User: The target is a putative bacterial pre-16S rRNA nuclease: MRRLGIDFGDKRIGIAISDPTGLIATGIAMIGKGETFEPDIREIKRLIKKYDGVAEIVVGMPKTLAGKTGPQAEKVMAFIEALKNEFKLNIVAWDERLTTAEAERGLIEAGLSREKRKRVIDQSAAAVILQSYLDRKRKP
The starting binder is this nanobody: QLQLVESGGGLVQAGGSLRLSCTASGSSIVMGWFRQGPGKEREFVAVINVFFGRTTYVDSVKGRFTISRDNAKNTLYLQMNSLKSEDTAVYYCAAMPLGYPFKMYWGKGTRVTVSS

A model of the two together, with the target as the first chain:
């Protein structure tokens, strides 16, 4: 069954989806954030319907660098609650800190500037989040 | 486990063109080209996001180099036009696989020499 991955970023929402067997994540959309969650959730509903449904929605949880709940994490928690109100699906909060930090470290070692790394990571984050979740479920 | 195989390097006169190719085994989230000139550290040249096709270049190659990807063949290209002597380097294909540990993997490189 397909899974949906969401990166609730500062300015945009990244969306990824898995194949029907739940093995490989693919980035499928970058949504401009609305003033409220309603337009964002409407677009997510459209994407889920386009792919004939999903079994779960996986949302990246951005803890602060110190592991504390910050303003962005609070926005993500509110977004997760809005998703739970709209969907009768399992909504998984997935700690993205380790996987996205490893991807960024690789780009730092490769010599990309902060601006270039942010651009690359932002476009990839939903797929990275979803893929890390899928990989964990496959391990015995 | 990700294997990257570059080709297309060679000797070219200043103002000339070359096209580098890199074939990857497996899925990536980003692919790119880096280069190391004589006596210099390896530097970023260009990257492409696999999902959305967004490209990013180092300033010194903007307008002269074009990164592209053939999704069906999982092949990365670098079209290099208006080559200059300072473009002389070993060019490395690099990719970050989709999946843990999300690290950059590197090819062995292909040499480009630009003569005047």
């Amino acid at each position: 069954m397909r899974r949906l991955g969401i990166d609730f970023g500062d300015k945009r929402i990244g969306i990824a989806i898995s194949d029907p067997t739940g093995l490989i994540a693919t980035g499928i959309a970058m949504i401009g954030k609305g003033e409220t969650f309603e337009p964002d959730i409407r677009e997510i509903k459209r994407l889920i319907k386009k792919y004939d449904g999903v079994a779960e929605i996986v949302v990246g949880m951005p803890k602060t660098l110190a592991g504390k709940t910050g303003p962005q994490a609070e926005k993500v928690m509110a977004f997760i609650e809005a998703l739970k109100n709209e969907f009768k699906l399992n909504i998984v909060a997935w700690d993205e800190r380790l996987t996205t930090a490893e991807a960024e470290r690789g780009l730092i070692e490769a010599g990309l500037s902060r601006e270039k790394r942010k651009r690359v990571i932002d476009q990839s984050a939903a797929a990275v989040i979803l893929q890390s979740y899928l990989d964990r479920k496959r391990k015995p | 486990q990700l294997q990257l195989v570059e080709s297309g390097g060679g000797l070219v006169q200043a103002g000339g063109s070359l096209r580098l190719s890199c074939t990857a085994s497996g899925s990536s989230i980003v692919m790119g080209w880096f280069r190391q000139g004589p006596g210099k550290e390896r530097e970023f040249v260009a990257v492409i996001n696999v999902f959305f096709g967004r490209t990013t270049y180092v300033d010194s190659v903007k307008g002269r180099f074009t990164i592209s990807r053939d999704n069906a063949k999982n092949t990365l290209y670098l079209q290099m036009n208006s080559l200059k002597s300072e473009d002389t380097a070993v060019y490395y294909c690099a990719a970050m696989p989709l999946g843990y540990p999300f690290k950059m993997y590197w090819g062995k490189g292909t040499r480009v020499t630009v003569s005047s």
How does it sit on the target?

Expert: It lies mainly against helices. Numbered sequentially, rather than by an antibody scheme, binder I29, V30, N49 and L98 follow the target's helical stretch from V120 to Q131, while binder M96 and F102 meet the helix around target A103. Binder F51 and F52 cover the target strand from T26 to M30, and binder F34 and F44 touch target loop residue L112. All structures here are computed models, and every binding outcome is a prediction drawn from them, not a measurement.

User: Take each step against the incumbent, the best design so far. What does the binder substitution Y100F do?

Expert: Predicted binding is essentially unchanged, so the starting design stays. Either ring rests against target E102, which suggests that the hydroxyl adds little.

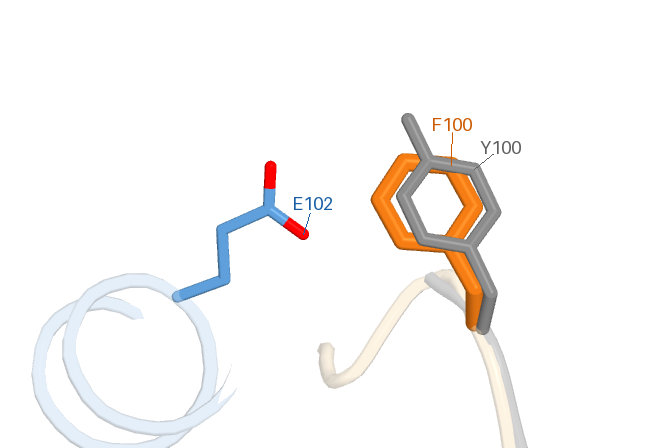
Y100F beside target E102, with the old side chain gray, the new one orange and target residues blue. Here and below, any dashes link polar atoms that lie close in one sampled model; only those that persist from model to model count as bonds in the text.

User: What about G99R?

Expert: It ranks better and becomes the incumbent. Glycine only grazes target Q131 and D135, whereas arginine lies against Q131 and forms a salt bridge with D135. That pairing apparently outweighs the nearby positive charge of target R138. Binder T56 also gains a hydrogen bond to target R119.

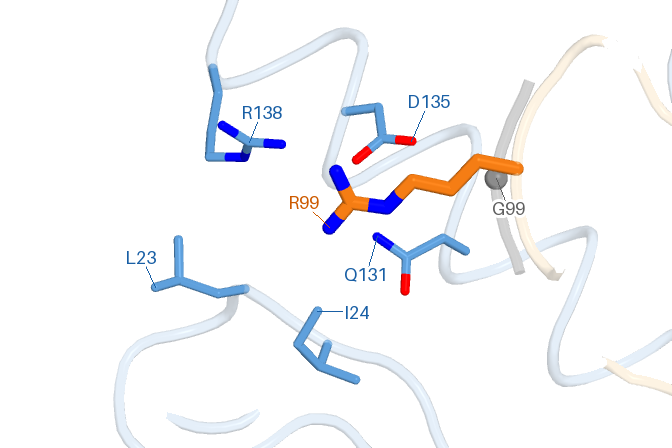
G99R with target L23, I24, Q131, D135 and R138.

User: With R99 carried forward, how does V30Q fare?

Expert: Predicted binding is greatly reduced. Valine makes a nonpolar contact with target V120, and the glutamine variant cannot be placed reliably. A longer, polar side chain probably suits this hydrophobic spot poorly.

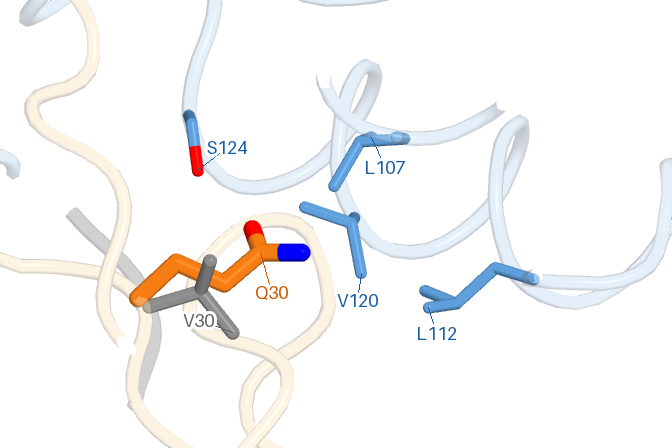
V30Q laid onto the earlier design's pose, near target L107, L112, V120 and S124.

User: And M96S?

Expert: It ranks far worse. Methionine spans target A103, G106 and L107 on a helix face, while serine leaves the model without a dependable binding arrangement. It is presumably too short and polar to cover that surface.

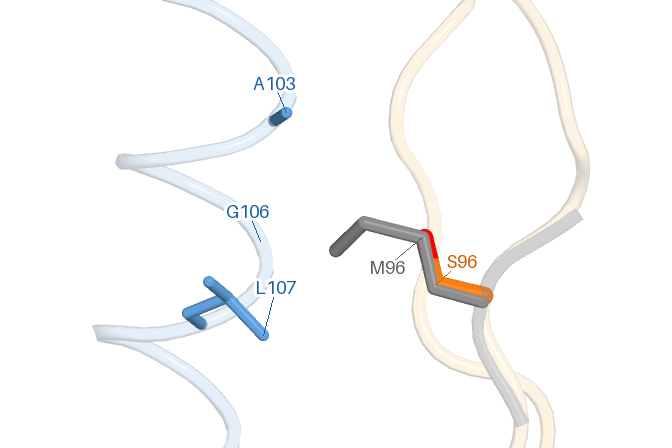
M96S laid onto the earlier design's pose, near target A103, G106 and L107.

User: How does Y100F do now that R99 is present?

Expert: It is about level with the incumbent, and Y100 stays. Both rings again touch target E102, so the neighboring arginine does not seem to give the hydroxyl a role.

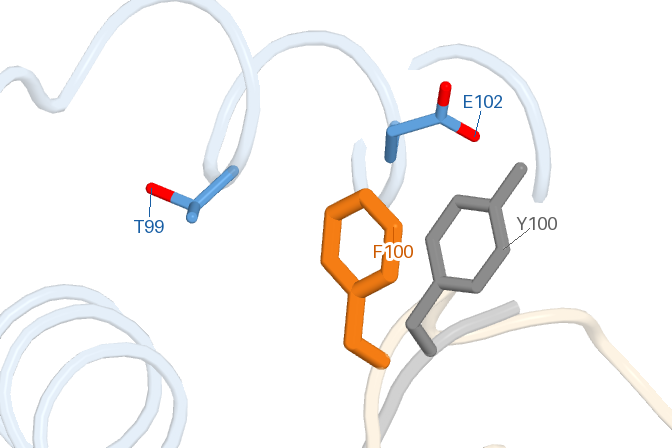
Y100F with target T99 and E102.

User: What happens with M96F?

Expert: The variant is far inferior by the score. No trustworthy pose emerges to replace methionine's contacts with target A103, G106 and L107. Hydrophobicity alone appears insufficient, perhaps because a broad, rigid ring cannot fit against this helix.

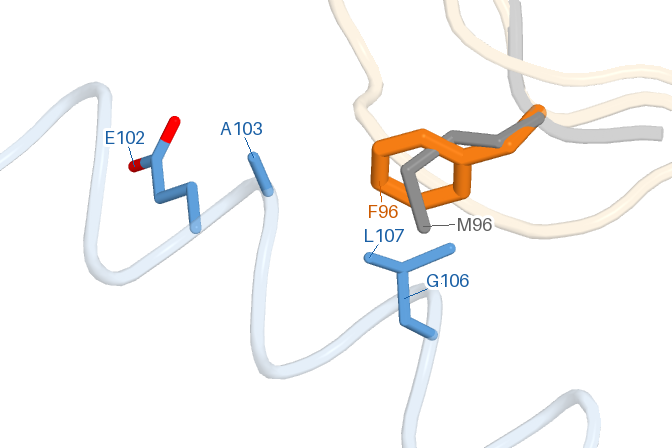
M96F with target E102, A103, G106 and L107.

User: How about R54T?

Expert: Predicted binding is greatly improved, and T54 joins R99 in the incumbent. Arginine touches target Q123 but sits close to target R12, another positive charge. Threonine keeps the Q123 contact and adds a hydrogen bond to it. Both the relief of repulsion and the new bond may contribute, and this step cannot separate them.

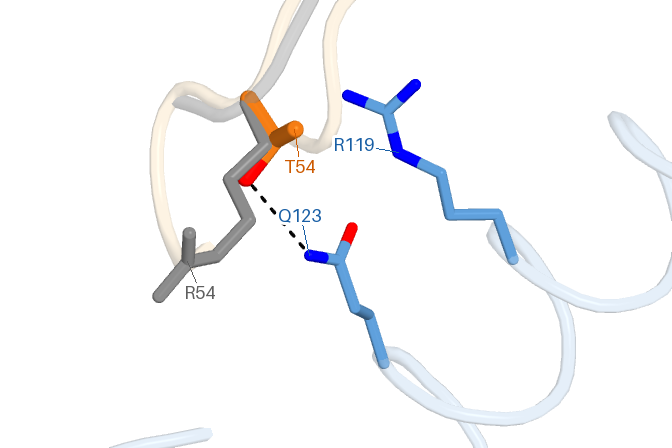
R54T with target R119 and Q123.

User: On that R54T+G99R background, what does F51L do?

Expert: It ranks far worse. Phenylalanine bridges target strand residues T26 and G27 and helix residue A127, while the leucine variant has no reliable placement. Glycine leaves the strand's backbone exposed, and a flat ring plausibly covers it better than a branched chain.

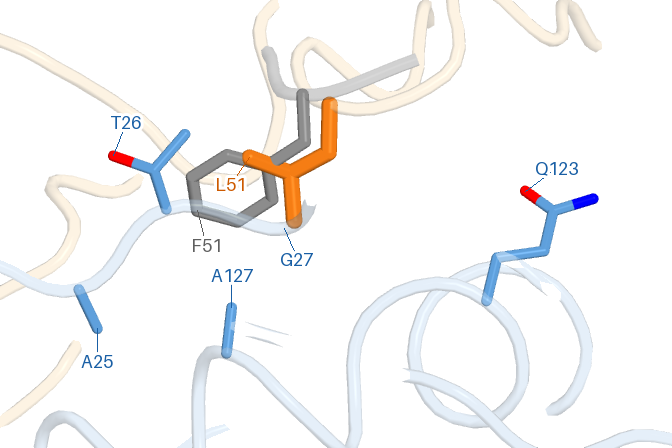
F51L with target A25, T26, G27, Q123 and A127.

User: And R99K?

Expert: Predicted binding is reduced. Here arginine touches target Q131, pairs with target D135 and donates a hydrogen bond to the backbone of target L23. Lysine holds no consistent contact despite having the same charge, so arginine's reach and forked end probably matter. Binder I29 also loses target V128, and binder F102 loses target E102.

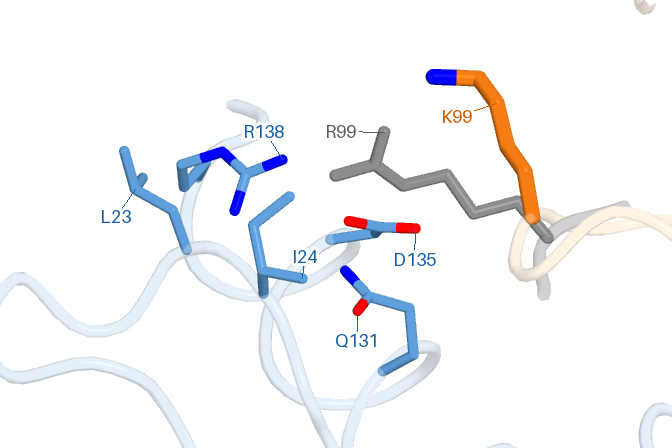
R99K with target L23, I24, Q131, D135 and R138.

User: What is the effect of M104V?

Expert: It is inferior by the score, so M104 stays. Both side chains touch target A110, and binder F34 gains a contact there too. The contacts do not explain this drop.

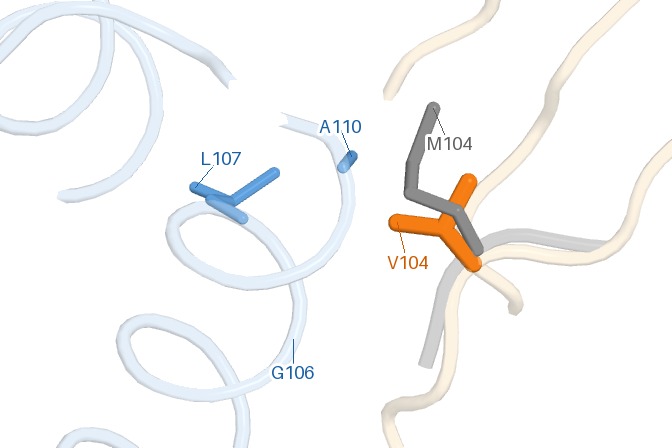
M104V with target G106, L107 and A110.

User: How does I29Y compare?

Expert: It ranks worse. Isoleucine sits against target S124 and V128, but tyrosine retains only S124. Binder M96 also loses target A103, although binder F34 and L98 pick up target A110 and A25, respectively. The larger ring may disturb the fit against the helices.

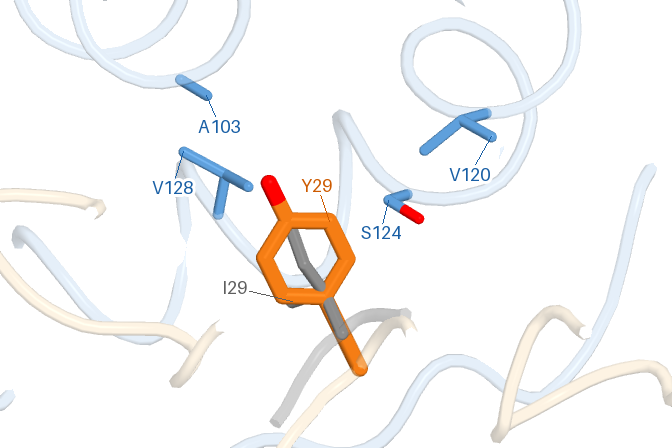
I29Y with target A103, V120, S124 and V128.

User: What about M96I?

Expert: Predicted binding is improved, making R54T+M96I+G99R the incumbent. Isoleucine keeps target A103 and L107 while giving up G106. Binder F34 gains target A110, and binder F44 and V47 gain target L112. Meanwhile, binder T54 loses its packing against target Q123, and binder T56 its hydrogen bond to target R119. Taken with serine and phenylalanine, this suggests that the position suits a medium-sized aliphatic chain, with compact isoleucine perhaps letting the nanobody's framework settle closer.

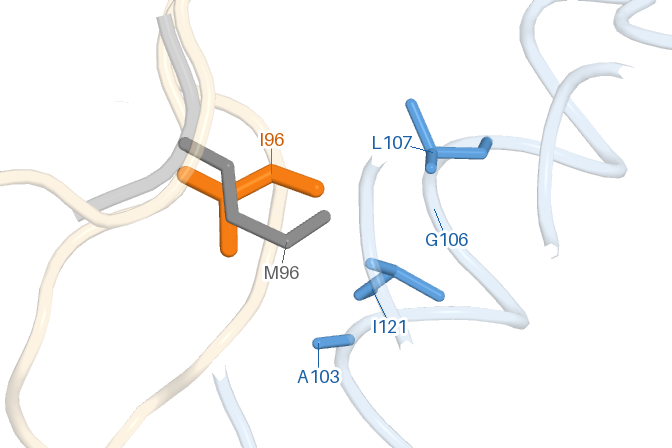
M96I with target A103, G106, L107 and I121.

User: From there, how does F102K fare?

Expert: Predicted binding is about unchanged, and the binder keeps F102. Its ring touches target T99, E102, A103 and V128, whereas lysine touches only E102. Binder P101 takes up contact with target V128, which may offset the loss.

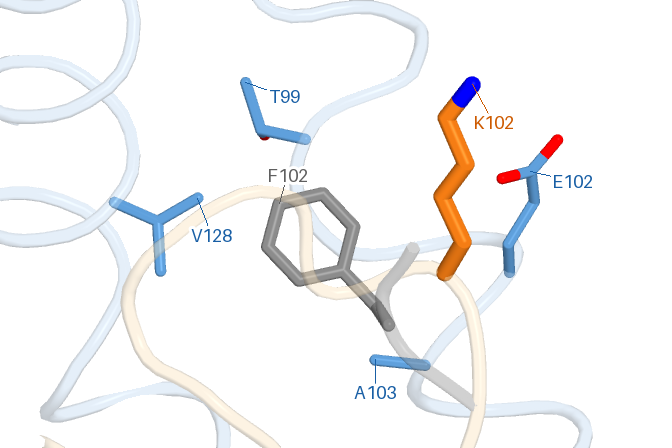
F102K with target T99, E102, A103 and V128.

User: What does F51V do?

Expert: It is far inferior by the score. In this incumbent the ring reaches target T26, G27, S124 and A127, but valine meets only G27. It seems too small to span strand and helix.

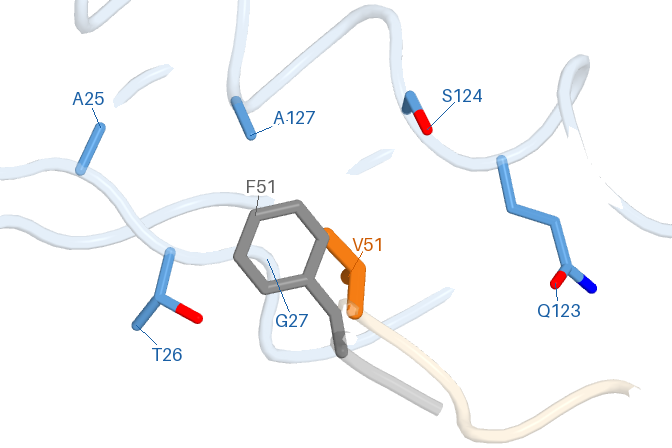
F51V with target A25, T26, G27, Q123, S124 and A127.

User: And V47Y?

Expert: That substitution ranks far worse. Valine nestles against target L112 and V120. With tyrosine the binder adopts a different pose, in which the new residue touches target L23, I24 and D135 and hydrogen-bonds to D135 and the L23 backbone. The ring probably cannot fit the original site, so these contacts reflect displacement of the binder.

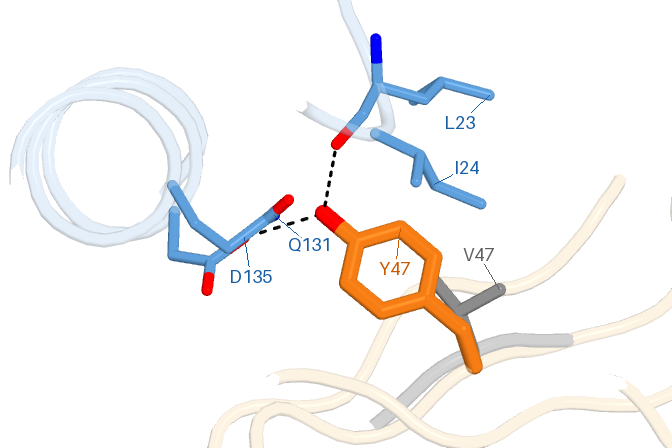
V47Y with the old binder laid onto the new pose, near target L23, I24, Q131 and D135.

User: How about V47T?

Expert: Predicted binding is sharply reduced. Threonine only brushes target L112 and loses V120. Binder N49 also loses its packing against target V120, and binder T55 its backbone hydrogen bond with target R119. Since threonine is nearly valine's shape, the likely cost is a hydroxyl in a hydrophobic patch.

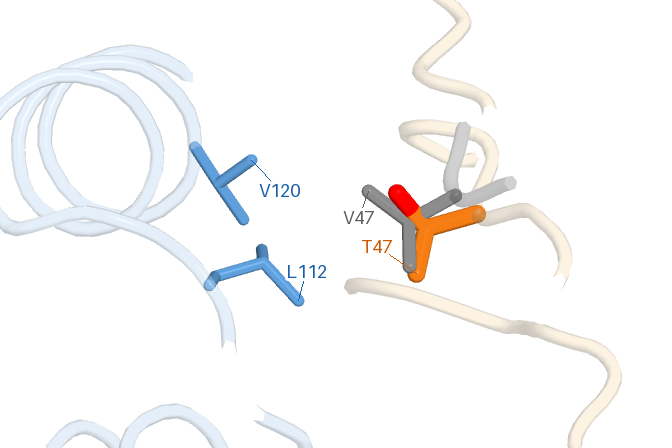
V47T with target L112 and V120.

User: What does F51L do with I96 in place?

Expert: Again it ranks far worse. Leucine keeps target S124 but loses T26, G27 and A127, and neighboring binder F52 loses target I28. This supports the inference that the ring at binder position 51 helps seat the nanobody on the strand.

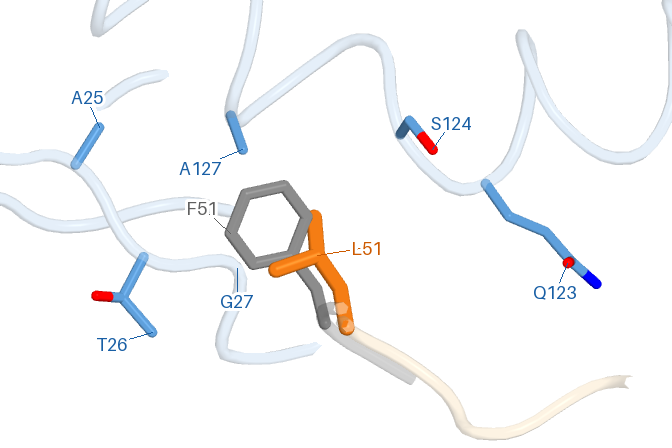
F51L with target A25, T26, G27, Q123, S124 and A127.

User: And R99K on this background?

Expert: It is inferior by the score here too. Lysine now keeps the contact with target Q131 and the salt bridge to target D135, with target R138 still nearby, but lacks the hydrogen bond to the target's L23 backbone. Binder N49 also loses its packing against target V120. Both lysine variants miss the L23 bond, suggesting that it is part of arginine's advantage.

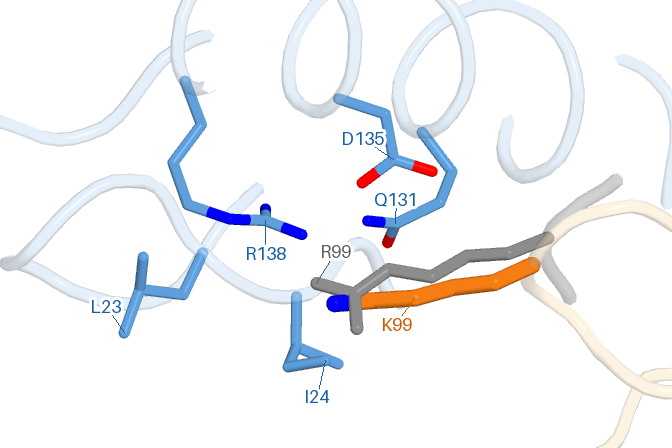
R99K beside target L23, I24, Q131, D135 and R138.

User: Which design is best overall?

Expert: R54T+M96I+G99R ranks far better than the start and has a confidently predicted interface. Its sequence is: QLQLVESGGGLVQAGGSLRLSCTASGSSIVMGWFRQGPGKEREFVAVINVFFGTTTYVDSVKGRFTISRDNAKNTLYLQMNSLKSEDTAVYYCAAIPLRYPFKMYWGKGTRVTVSS

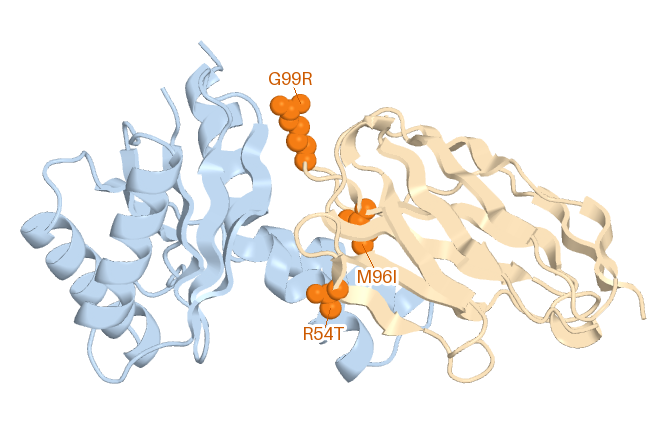
The whole final complex, with the target pale blue, the binder pale orange and the side chains of R54T+M96I+G99R as orange spheres.

User: What does this target want from a binder?

Expert: The predictions favor closely fitted nonpolar side chains. Binder F51 supplies a ring across the target's strand and helix, V47 a small hydrophobic group against target L112 and V120, and I96 a medium aliphatic chain against target A103 and L107. Binder I29 and V30 extend that cover along the target from V120 to V128.

Among polar contacts, they favor arginine at binder position 99, reaching both target D135 and the L23 backbone, and neutral threonine at binder position 54, hydrogen-bonded to target Q123. Binder positions 100 and 102 tolerate the substitutions tried, while methionine is preferred to valine at 104 for unclear reasons.

On the binder, the predictions argue against polar replacements at 30, 47 and 96, bulky rings at 29, 47 and 96, smaller aliphatic chains at 51, lysine at 99, and a positive charge at 54 near target R12.